The target is the DNA repair protein RecO from Cytophagales.

Target sequence: MLVKTRGIVIKYVKYQEASIIVQVFTEELGLSSFIVNGIRSPRSKRSIGYFQPFSLLDMVAYVKPNRDIQRLSEYKYFAPVHRIQQDIRKSTIVLFLSEILGKLLVHEKGDAQELLFDFLTQSILTFDAMDSEIENFHLHFLLKILPIMGLGVADGDSLIRSMELEMIEEDQRLIGFVSDVIRSDYTDSVAGSGELRFKALELILKYYEHHTDQLGEIKSLKVLHQVFK

Starting binder: SDAENMIKMAFSEIEDIINDPGGDKDKARELIELAVPFIDFKYALENDAAREFGDDTDAARQEREREKQELLDRAQELADEAGQ

All structures and binding effects described here are computed predictions, not measurements.

## Step 1: Met9Gln

The binder's Met9, in helix 1, only grazes the target's Gln85 and Gln86. What does Met9Gln do?

Predicted affinity is about the same, so the starting binder remains the parent sequence, the best so far and the basis for the next mutation. Gln9 finds no stable partner, but methionine apparently has little to give up here.

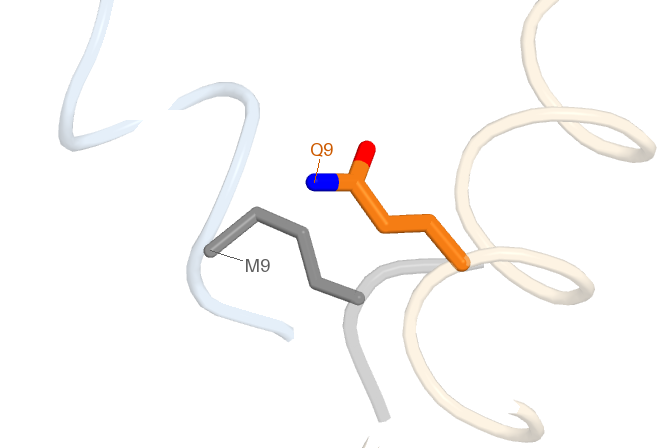
Met9Gln, with the old binder overlaid on the new pose: the old side chain is gray, the new one orange, and no target residue (blue in close-ups) is near enough to draw. These views use one predicted model apiece and draw its polar contacts as dashes; the text goes by what most predictions agree on, which may be fewer bonds.

## Step 2: Phe41Leu

In helix 2, Phe41 rests against the target's Leu95, Lys219 and Ser220. How does the smaller side chain of Phe41Leu fare?

It brings a large predicted gain and enters the parent sequence. Leu41 keeps Leu95 and Ser220 and reaches the target's Val223. A compact side chain probably fits between these helical residues better than an aromatic ring.

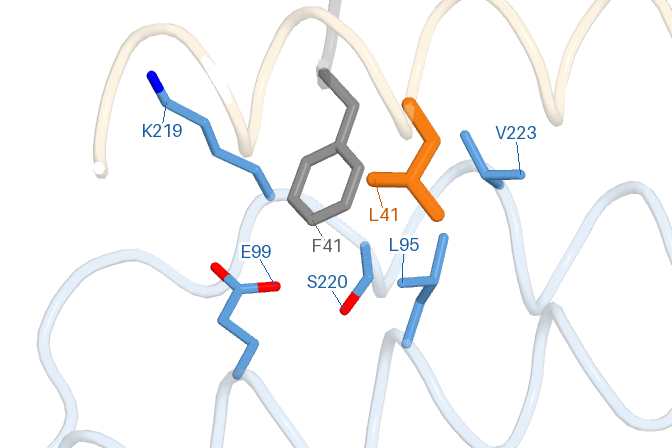
Phe41Leu with target Leu95, Glu99, Lys219, Ser220 and Val223.

## Step 3: Leu41Thr

Leu41 now sits among the target's Leu95, Ser220 and Val223. What if Leu41Thr makes it smaller and more polar?

Predicted affinity hardly moves, and leucine stays. Thr41 meets the same residues, suggesting that modest size matters more here than maximal hydrophobicity.

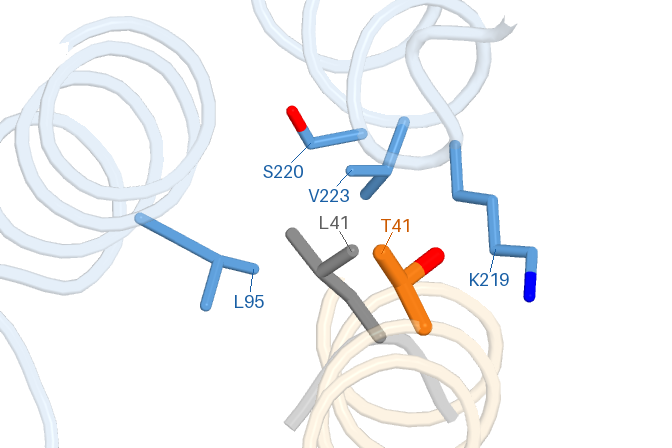
Leu41Thr with target Leu95, Lys219, Ser220 and Val223.

## Step 4: Ala3Val

Ala3, in helix 1, brushes the target's Gln52. Does the added bulk of Ala3Val matter?

The model sees little difference, so alanine remains. Valine makes the same marginal contact, and its extra carbons seem to go unused.

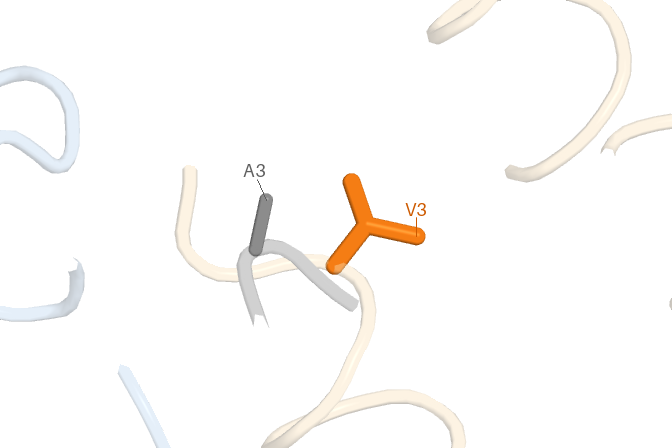
Ala3Val, with the old binder overlaid on the new pose and no target residue near enough to draw.

## Step 5: Pro37Met

Pro37, within helix 2, lies just within reach of the target's Val223 and Gln226. What follows from Pro37Met?

Predicted affinity increases, and the mutation is carried forward. Met37 lies along the target's Lys222, Val223 and Gln226, while the binder's Met9 gains contact with target Ile88. The flexible chain likely covers more of the target helix, and removing proline may also steady the binder's own.

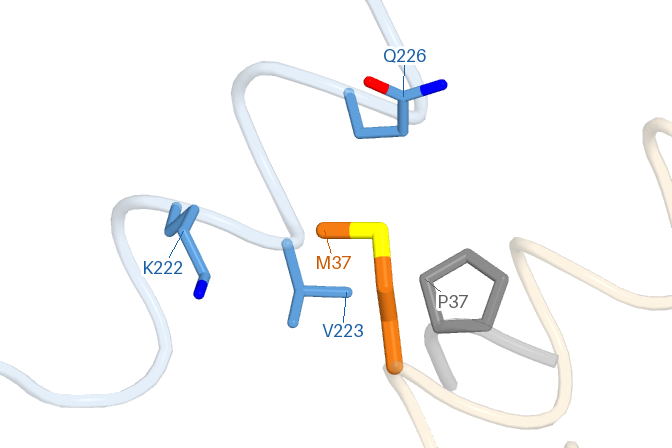
Pro37Met with target Lys222, Val223 and Gln226.

## Step 6: Phe53Asn

From a binder loop, Phe53 covers Lys11, Val13, Ile21 and Gln23 on the target's strands. What happens with Phe53Asn?

The result is a predicted loss, so phenylalanine stays. Asn53 retains only Ile21. A small amide probably cannot replace the broad nonpolar face that the ring lays across these strands.

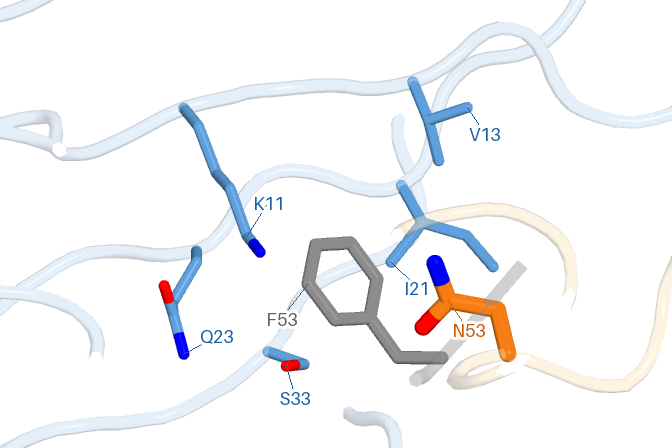
Phe53Asn with target Lys11, Val13, Ile21, Gln23 and Ser33.

## Step 7: Met9Asn

Met9 now leans on the target's Gln86 and Ile88. Where does Met9Asn leave the binder?

It is less likely to bind, by the model, and Met9 is retained. Asn9 holds no lasting contact, plausibly because it is too short and polar to settle against Ile88.

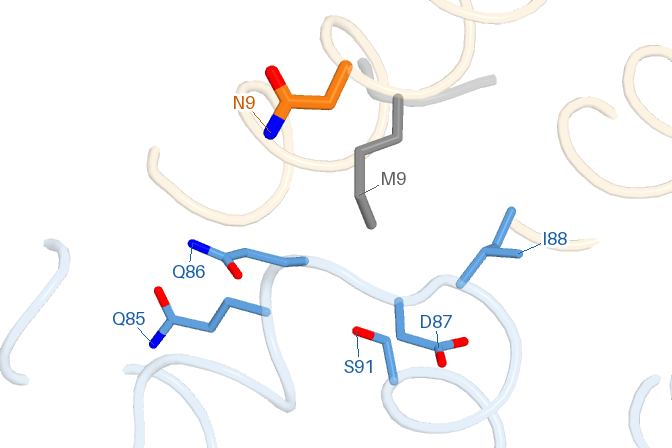
Met9Asn with target Gln85, Gln86, Asp87, Ile88 and Ser91.

## Step 8: Asp2Gln

Asp2, at the start of helix 1, touches the target's Pro53 and Leu95. What comes of removing its charge with Asp2Gln?

Predicted binding is essentially unchanged, and the parent sequence stands. Gln2 hydrogen-bonds through its backbone to target Gln52, bonds to the backbone of Pro53, and touches Pro53 and Val94. Such hydrogen bonds may only repay the cost of taking polar groups out of water.

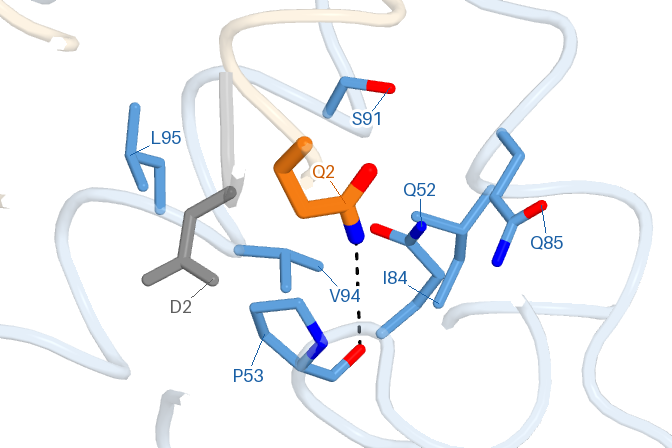
Asp2Gln with target residues including Gln52, Pro53, Val94 and Leu95.

## Step 9: Leu45Tyr

Leu45, in helix 2, meets the target's Leu95 and Glu99. What do the ring and hydroxyl of Leu45Tyr change?

Very little in predicted affinity, so leucine is kept. Tyr45 preserves both contacts, reaches target Lys219 and hydrogen-bonds to Glu99. The binder's Leu41 and Asp48 lose some packing, however, which may cancel the benefit.

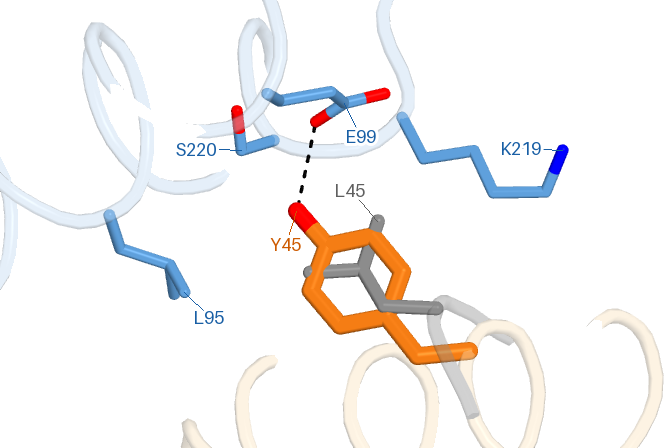
Leu45Tyr with target Leu95, Glu99, Lys219 and Ser220.

## Step 10: Met37His

Met37 spans the target's Lys222, Val223 and Gln226. How does Met37His compare?

Predicted affinity decreases, and methionine remains. His37 only skims Val223 and Gln226, much like proline. Simply being rid of proline therefore seems insufficient, and methionine's nonpolar reach probably matters.

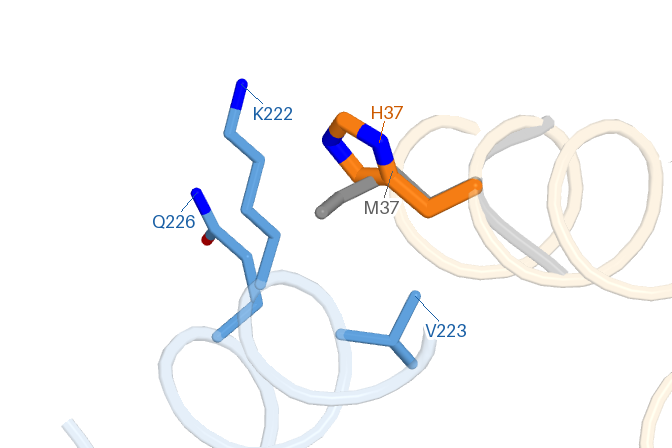
Met37His with target Lys222, Val223 and Gln226.

## Step 11: Glu52Phe

Glu52, at the end of helix 2, forms a salt bridge with the target's Lys11. What is the effect of Glu52Phe?

There is a predicted loss, and the mutation is dropped. Phe52 has no consistent target contact, so the likely cause is a charge pair surrendered for no packing in return.

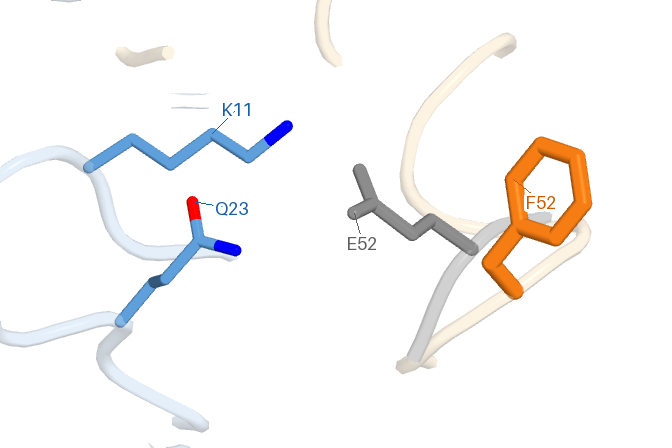
Glu52Phe with target Lys11 and Gln23.

## Step 12: Met9Gln

With Leu41 and Met37 in the parent sequence, Met9 contacts the target's Gln86 and Ile88. What does Met9Gln do in this setting?

Predicted affinity decreases, so Met9 stays. Gln9 merely grazes Gln86, and the binder's Met6 loses target Ser91 and Thr92. The difference from step 1 may be that methionine now has an Ile88 contact to lose.

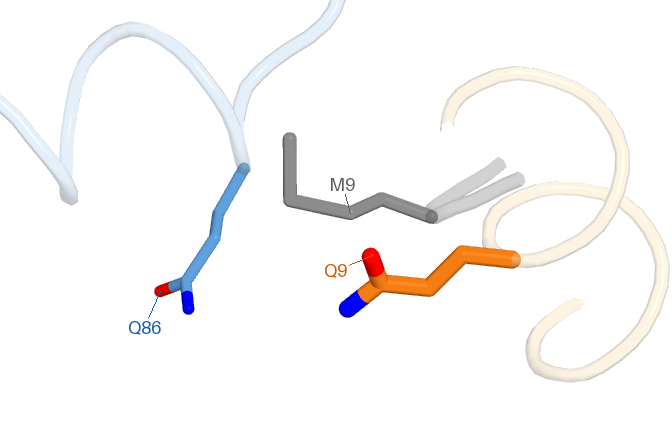
Met9Gln with target Gln86, the old binder overlaid on the new pose.

## Step 13: Asp2Met

Asp2 still lies against the target's Pro53 and Leu95. How does the binder respond to Asp2Met?

By the model it is more likely to bind, and this becomes the parent sequence. Met2 contacts the target's Pro53, Ser91, Val94 and Leu95, with a backbone hydrogen bond to Gln52. Since the similarly sized glutamine gives no predicted gain, this largely nonpolar patch appears to reward hydrophobicity.

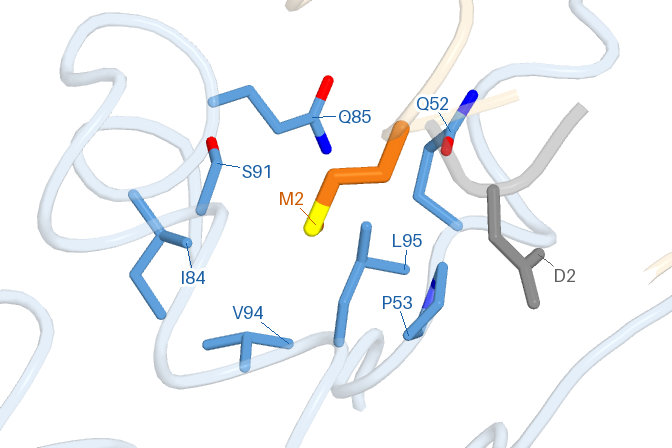
Asp2Met with target residues including Gln52, Pro53, Ser91, Val94 and Leu95.

## Step 14: Phe38Val

Phe38, in helix 2, bridges the target's Ile88, Val223 and Val227. What happens when Phe38Val shortens it?

Predicted affinity holds roughly level, and Phe38 is kept. Val38 has only a faint contact with Val223, so the contacts do not explain why the mutation is tolerated.

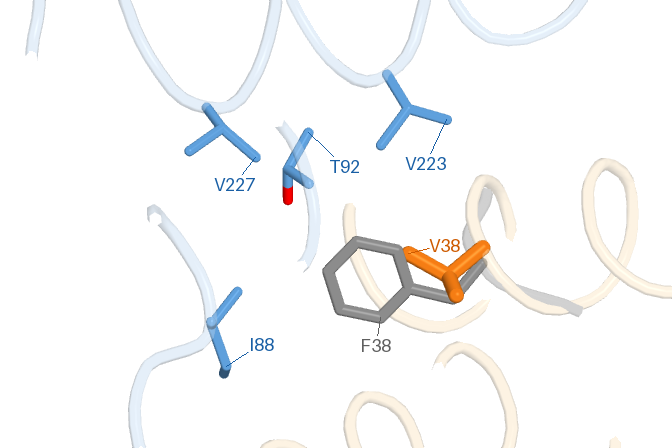
Phe38Val with target Ile88, Thr92, Val223 and Val227.

## Step 15: Met2Leu

Met2 nestles among the target's Pro53, Ser91, Val94 and Leu95, its backbone bonded to Gln52. Does the branching of Met2Leu make a difference?

The two are about equally likely to bind, by the model, and methionine stays. Leu2 keeps all these contacts and adds target Gln85. Either aliphatic shape seems to suit the patch.

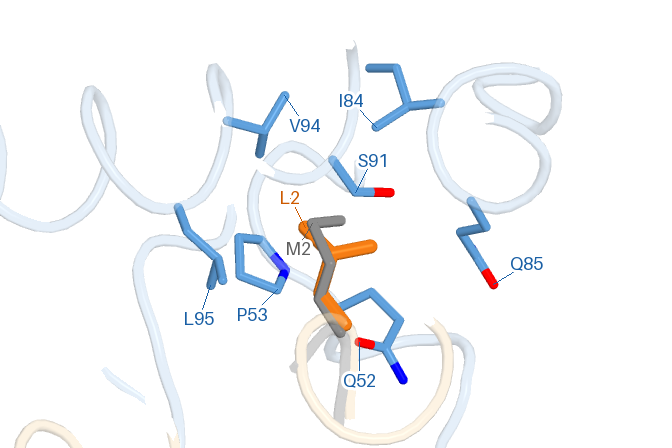
Met2Leu with target residues including Pro53, Gln85, Ser91, Val94 and Leu95.

## Step 16: Ala50Phe

Ala50, in helix 2, makes slight contact with the target's Val13. What does a ring do here, in Ala50Phe?

There is no clear predicted gain or loss, so alanine remains. Phe50 rests on the target's Val13 and Lys14, but this contact may be too exposed to add much.

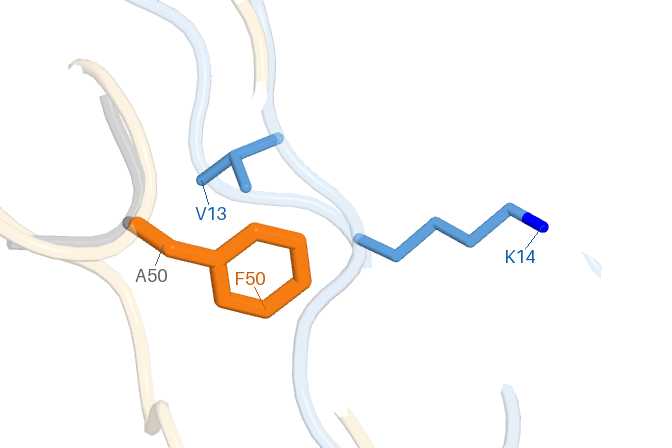
Ala50Phe with target Val13 and Lys14.

## Step 17: Met9Gln

The parent sequence now includes Met2, and Met9 still touches the target's Gln86 and Ile88. How does Met9Gln fare here?

Predicted affinity is about unchanged, and the parent sequence stands. This time Gln9 keeps Ile88 and hydrogen-bonds to the backbone of target Gln85, which may explain the contrast with step 12. One mutation can behave differently as the binder around it changes.

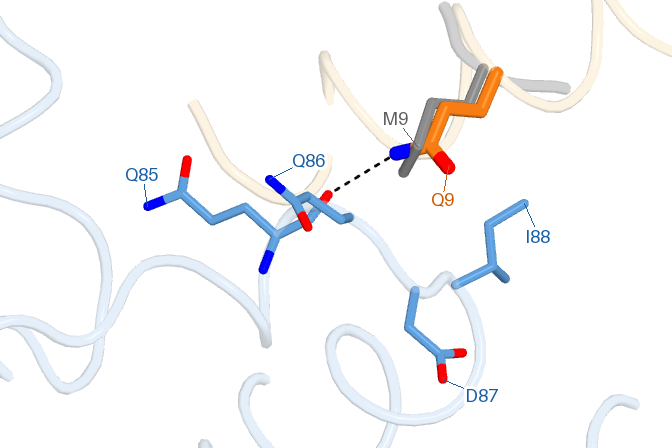
Met9Gln with target Gln85, Gln86, Asp87 and Ile88.

## What the predictions favor

The best design carries Asp2Met, Pro37Met and Phe41Leu, with a large predicted gain over the start and a confidently modelled interface.

Final binder: SMAENMIKMAFSEIEDIINDPGGDKDKARELIELAVMFIDLKYALENDAAREFGDDTDAARQEREREKQELLDRAQELADEAGQ

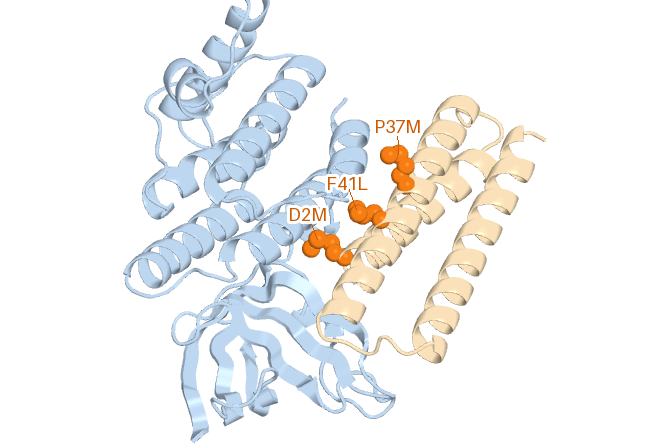
The final complex, with the target pale blue, the binder pale orange and the side chains that differ from the start as orange spheres.

Against RecO's helices, the predictions favor nonpolar side chains sized to each site. Binder position 41 prefers leucine or threonine to phenylalanine beside target Ser220 and Val223. Position 37 favors methionine over proline or histidine along target Lys222, Val223 and Gln226. Position 2 takes methionine or leucine against target Pro53, Val94 and Leu95, and methionine at position 9 is the most dependable partner for target Ile88.

On the target's strands, the predictions favor the binder's aromatic Phe53 over Val13 and Ile21, and its acidic Glu52 beside Lys11. They argue against short polar residues at binder positions 9 and 53, and against trading that salt bridge for a ring. Position 38 tolerates valine, while the larger side chains tried at 3, 45 and 50 bring no predicted gain.